# Side-chain swaps in a minibinder against a polyketide cyclase family protein

The target was an Actinomycetota protein annotated as "polyketide cyclase / dehydrase and lipid transport", possibly a single domain of it.

Target sequence: MSSRTDPPLFPGWMRSLGAVWGATAEEMAAAYPCDEEVPNPAEVWFRAVSVRAPRPTAFRWLCQLRVASYSDDPLDGGGLRSPRTLTPGVERLAMGQRFMTVFRLVSFSPDDHITLRLTEPRAVARYGPLTLTYAVRDAGSGATRLVVKLNLGERGDGLLPRARRQALAWADLCMMRRQLLTLRDLAEAASASPSPGRRTP

Starting minibinder, 78 residues: PSRKEQLLDDLKAVLAKVFKKLFDGTFDDKDHEQLKEDMKALKEKYFKDGSKEAADEYEELSKDMIEFPRGELELLKQ

The site centered on a helical stretch of the target from L159 to R178. It offered exposed leucines (L159, L160), small alanines (A163, A167, A171) and a nonpolar patch around W170 and C174, bordered by arginines including R126, R164 and R178. The binder met this surface mainly with helices 1 and 3.

All structures and outcomes came from a computational model that predicted and scored the interface, and none was confirmed by experiment. Each trial was made from, and compared with, the best design so far, called the reference.

## Trial 1: L7V

Binder L7, in helix 1, rested against target L159, and L7V shortened it. Predicted binding was essentially unchanged, so the starting design remained the reference. Valine still reached L159, which suggests that the smaller side chain was enough for this contact.

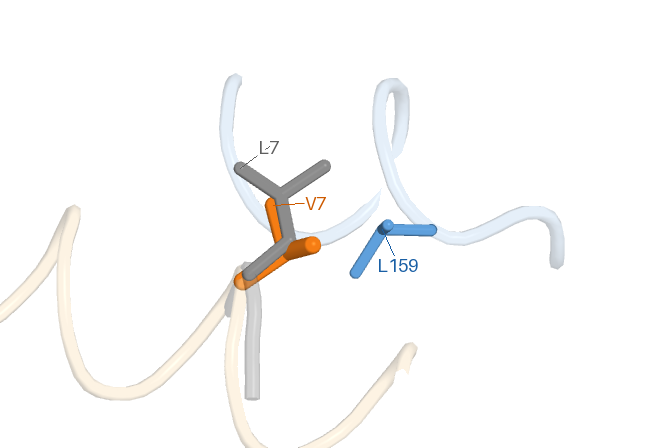
L7V beside target L159, with the old side chain in gray, the new one in orange and the target residue in blue. These views use one predicted model apiece and draw its polar contacts as dashes; only those that persist from model to model count as bonds in the text.

## Trial 2: K4D/M65I

The paired swaps K4D/M65I altered a helix 1 lysine touching target L159 and a helix 3 methionine touching target A167. The pair came out ahead in the prediction and became the reference.

Both positions kept their partners. Elsewhere, binder L8 gained target R162 and binder L11 gained target A163, while binder F47 lost target L160. Isoleucine may have fitted more snugly over the alanine, or aspartate may have suited the arginine-rich surroundings, but this trial alone could not separate the two.

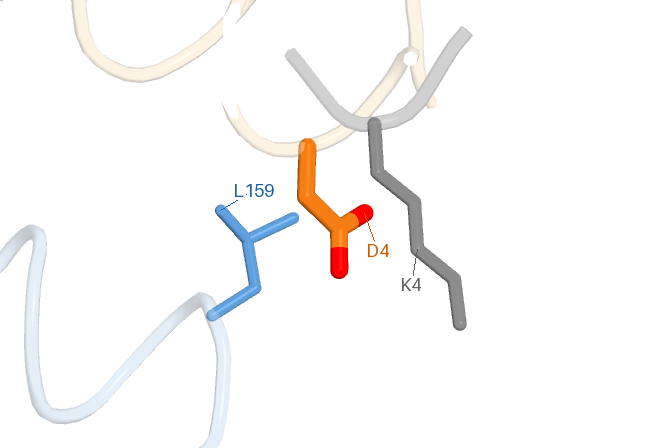
The K4D swap next to target L159.

## Trial 3: Y58I

Y58I replaced a helix 3 tyrosine that lay against target L160. Predicted binding was far weaker, and the swap was dropped. Isoleucine only grazed L160, and the binder shifted on the target. The ring's reach probably helped seat the binder in a way that a shorter, branched side chain could not.

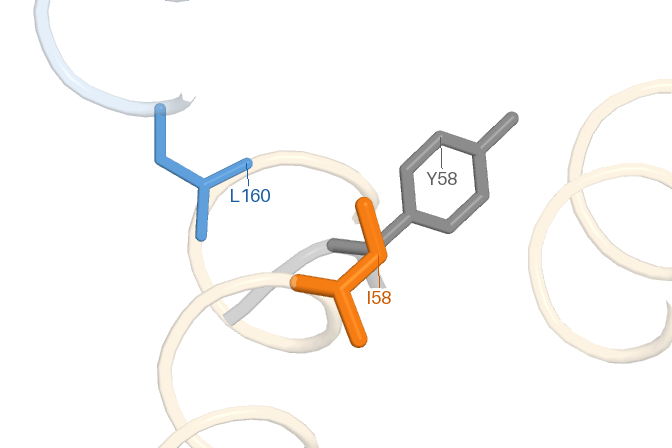
Y58I, shown with target L160.

## Trial 4: L7F

L7F put an aromatic ring in place of the leucine contacting target L159. This variant was superior by the score and was carried forward.

F7 spanned target L159, L160 and A163, and binder F47 regained target L160. Given that valine had made little difference, the likely benefit was the larger ring's coverage of nonpolar surface beyond L159.

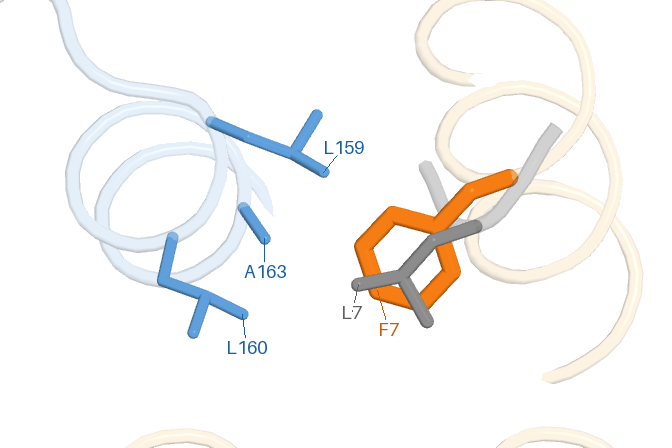
L7F among target L159, L160 and A163.

## Trial 5: L75A

Near the end of helix 3, binder L75 touched target loop residues D72, D73 and P74 before L75A trimmed it. The prediction hardly moved, and the reference stood. Alanine made no lasting target contact, implying that leucine's packing on this acidic loop had contributed little.

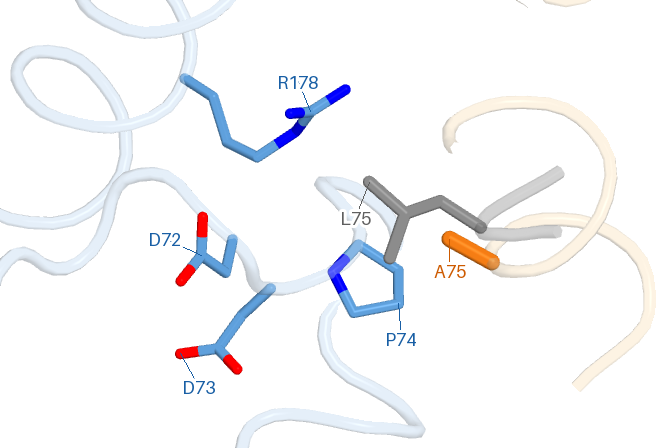
L75A with target D72, D73, P74 and R178.

## Trial 6: D29E

D29E lengthened an acidic side chain in helix 2 that had no stable partner on the target. The variant was level by the score and was not kept. Glutamate also stayed out of contact, as might be expected away from the interface, although binder A16 picked up target W170.

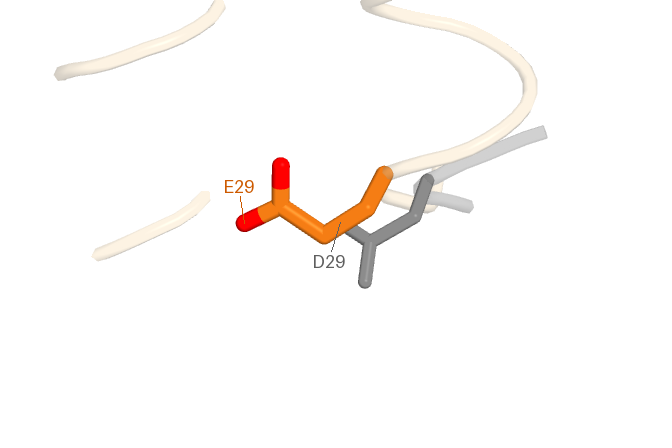
D29E, with no target residue near enough to be drawn.

## Trial 7: L61K

Binder L61, in helix 3, sat against target A163 and R164, and L61K gave the position a positive charge. The variant came out far behind in the prediction, so leucine stayed.

Lysine kept R164 but lost A163, while binder F23 gained target R177. The swap probably both removed close nonpolar packing and placed like charges side by side.

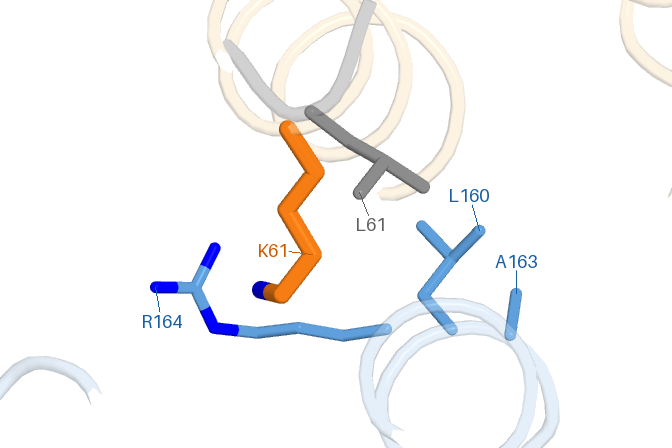
L61K near target L160, A163 and R164.

## Trial 8: F23Y

F23Y added a hydroxyl to the helix 1 ring that covered target L173 and C174. Predicted binding was about the same, and phenylalanine was retained.

Tyrosine instead met target L9 and R177. Binder A16 gained target W170, while binder E72 and L75 lost target C174 and D72, respectively. The gains and losses may have roughly canceled.

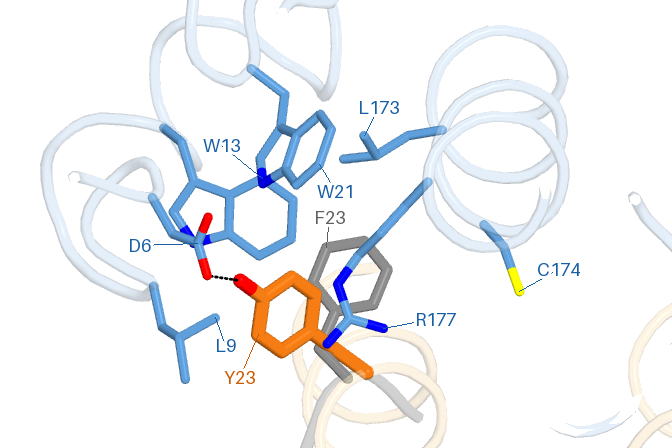
F23Y with surrounding target residues, including L9, L173, C174 and R177.

## Trial 9: D64E

Binder D64, in helix 3, formed salt bridges with target R126 and R164, and D64E extended it by one carbon. The model rated the two designs alike, leaving the reference in place.

Glutamate preserved both bridges, and binder L8 gained a backbone hydrogen bond to target Q166. Either length apparently put the negative charge within reach of the arginines.

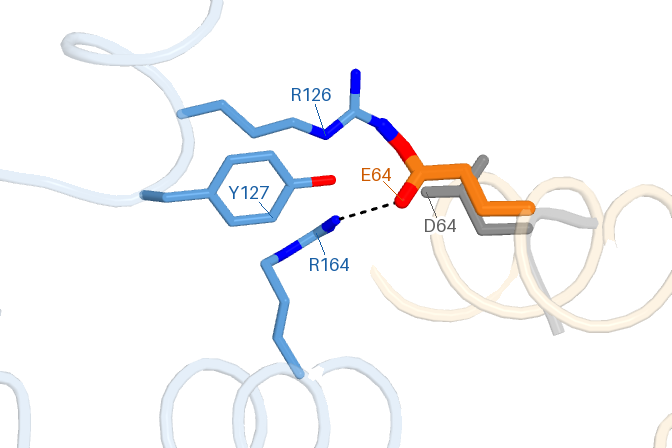
D64E alongside target R126, Y127 and R164.

## Trial 10: F7W/F68Y

F7W/F68Y enlarged two binder rings: F7, on target L159, L160 and A163, and F68 in helix 3, on target A171, C174 and M175. By the model, the variant was far less likely to bind, and it was discarded.

The binder could not be placed reliably, so no new contacts could explain the result. Tryptophan may have been too bulky, or the tyrosine hydroxyl poorly suited to a nonpolar patch, but neither swap was tested alone.

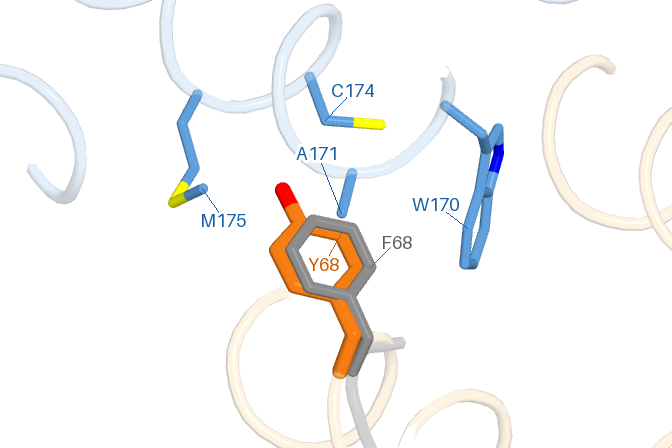
The F68Y swap with target W170, A171, C174 and M175.

## Trial 11: F19Q

Binder F19, in helix 1, contacted target W170, A171 and C174, and F19Q exchanged its ring for a polar amide. The swap was predicted to boost binding and joined the reference.

Glutamine touched only W170. However, binder L8 and L15 gained backbone hydrogen bonds to target Q166 and W170, respectively, and binder A16 reached target L17. Binder F7, L15 and E72 lost target L160, A167 and C174, respectively. Removing the ring may have let helix 1 settle into a better position, outweighing the lost packing.

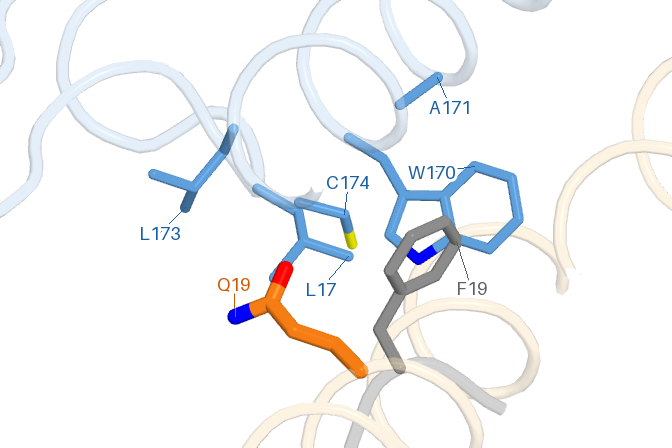
F19Q amid target L17, W170, A171, L173 and C174.

## Trial 12: D4K

D4K restored the starting lysine where aspartate touched target L159. The variant finished about even in the prediction, and D4 stayed.

Lysine touched L159 too, so charge seemed unimportant here. This pointed to M65I as the likelier source of the gain in trial 2, although the design had since changed at other positions.

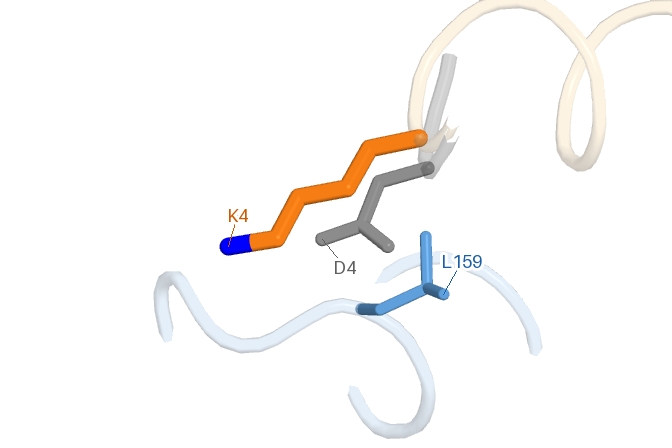
D4K beside target L159.

## Trial 13: K12N

Binder K12, in helix 1, hydrogen-bonded to the backbone of target R15 and leaned on target L17. K12N made it shorter and neutral. Predicted binding held steady, and the swap was not adopted.

Asparagine hydrogen-bonded to target Q166 instead, and packing against Q166 passed from binder L15 to L8. One polar contact seems to have substituted for another.

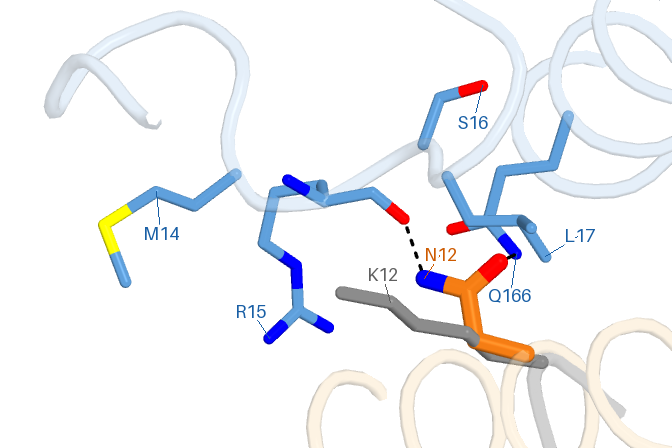
K12N with target M14, R15, S16, L17 and Q166.

## Trial 14: L75H

In the reference, binder L75 now only brushed target D72, D73, P74, R81 and R178. L75H, which introduced a polar ring, was neither superior nor inferior by the score, so leucine remained.

Histidine lay against target D72 and hydrogen-bonded to R178. As with alanine at this position, contacts at the rim appeared to count for little.

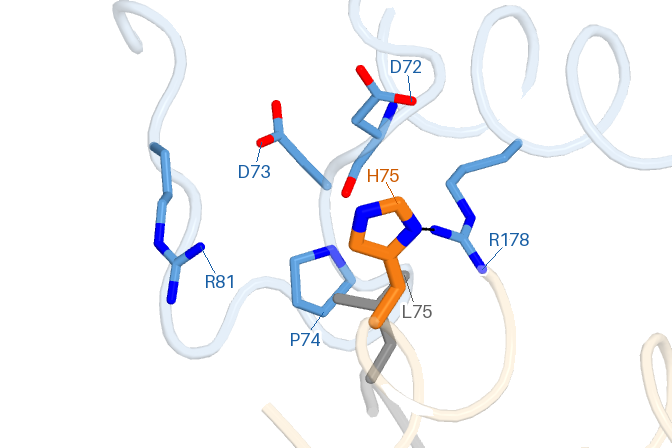
L75H near target D72, D73, P74, R81 and R178.

## Trial 15: L15F/F23Y

L15F/F23Y changed two helix 1 residues. L15 touched target Q166 and W170, and F23 touched target L173, C174 and R177, with backbone hydrogen bonds to W170 and R177, respectively. The pair was predicted to diminish binding and was set aside.

F15 added target A167, Y23 kept only R177, and both hydrogen bonds disappeared. Binder K12 gained target M14, while binder A16 lost target L17. Crowding by F15 is plausible because F23Y alone had been neutral, but that test preceded F19Q, so the cause remained uncertain.

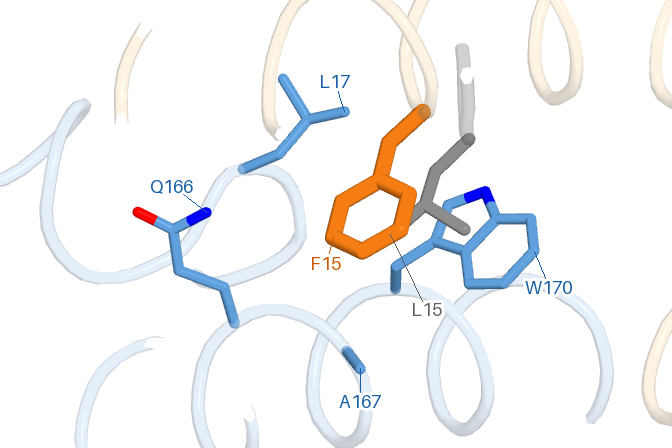
The L15F swap among target L17, Q166, A167 and W170.

## Trial 16: K12Y

K12Y placed tyrosine where lysine contacted target L17 and the backbone of target R15. The variant was about as likely to bind, by the model, and the reference was unchanged. Tyrosine kept L17 but gave up the hydrogen bond to R15, which, as with asparagine, appeared dispensable.

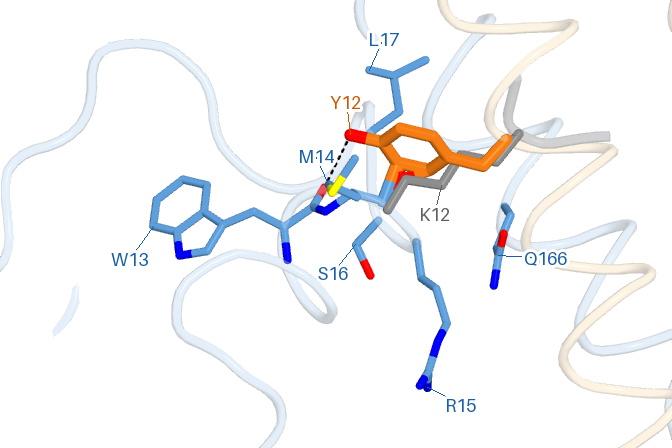
K12Y beside target W13 through L17 and Q166.

## Trial 17: D4Y/L15V

D4Y/L15V enlarged the residue on target L159 and shortened the leucine on target Q166 and W170. The combination was far inferior by the score and was not kept.

Y4 still touched L159. V15 contacted target L17 and W170 but lost Q166 and the backbone hydrogen bond to W170. Binder L8 also lost its hydrogen bond to Q166, and binder I65 lost W170. Since position 4 had tolerated either charge, valine, with its shorter reach and lower helix propensity, was the likelier cause, though it was not tested alone.

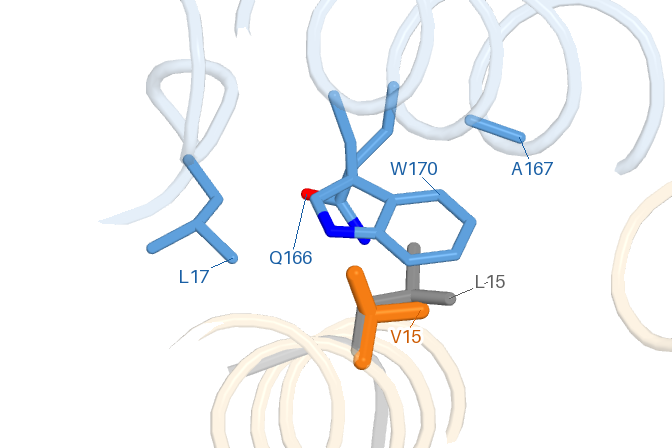
The L15V swap with target L17, Q166, A167 and W170.

## The best design and what the target favors

The trial 11 design, K4D/L7F/F19Q/M65I relative to the start, was the best overall. Its predicted binding was far stronger than that of the starting design, and its interface was modelled with confidence.

Final sequence: PSRDEQFLDDLKAVLAKVQKKLFDGTFDDKDHEQLKEDMKALKEKYFKDGSKEAADEYEELSKDIIEFPRGELELLKQ

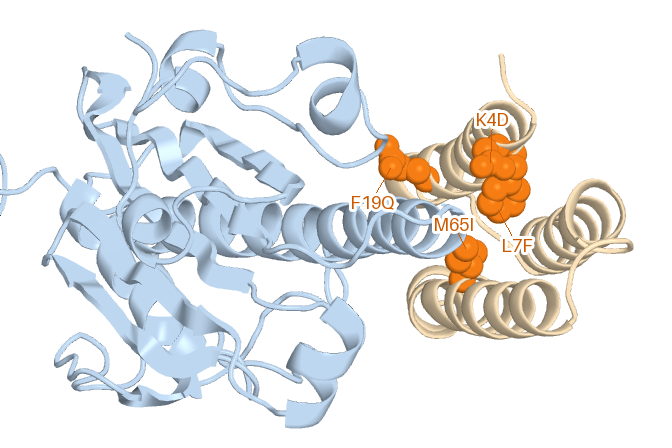
The whole final complex, with the target in pale blue, the binder in pale orange and side chains that differ from the start as orange spheres.

The predictions favored nonpolar cover along the target's helical stretch. Binder F7 and Y58 supplied aromatic rings over target L159 and L160, while binder L61 and I65 supplied aliphatic packing over target A163 and A167. Around target W170, the preferred arrangement combined binder L15 and F68 with glutamine rather than phenylalanine at position 19. The evidence for positions 15, 65 and 68 came from paired swaps and was less direct.

At the edges, either acidic residue at binder position 64 paired with target R126 and R164. Binder E5 and E72, never varied, bridged to target R162 and R178. Binder positions 4, 12, 29 and 75 tolerated the single swaps tried.

The predictions argued against replacing binder Y58 with a shorter branched residue or putting a positive charge at position 61. They also disfavored the pairs that resized L15 or enlarged F7 and F68 together.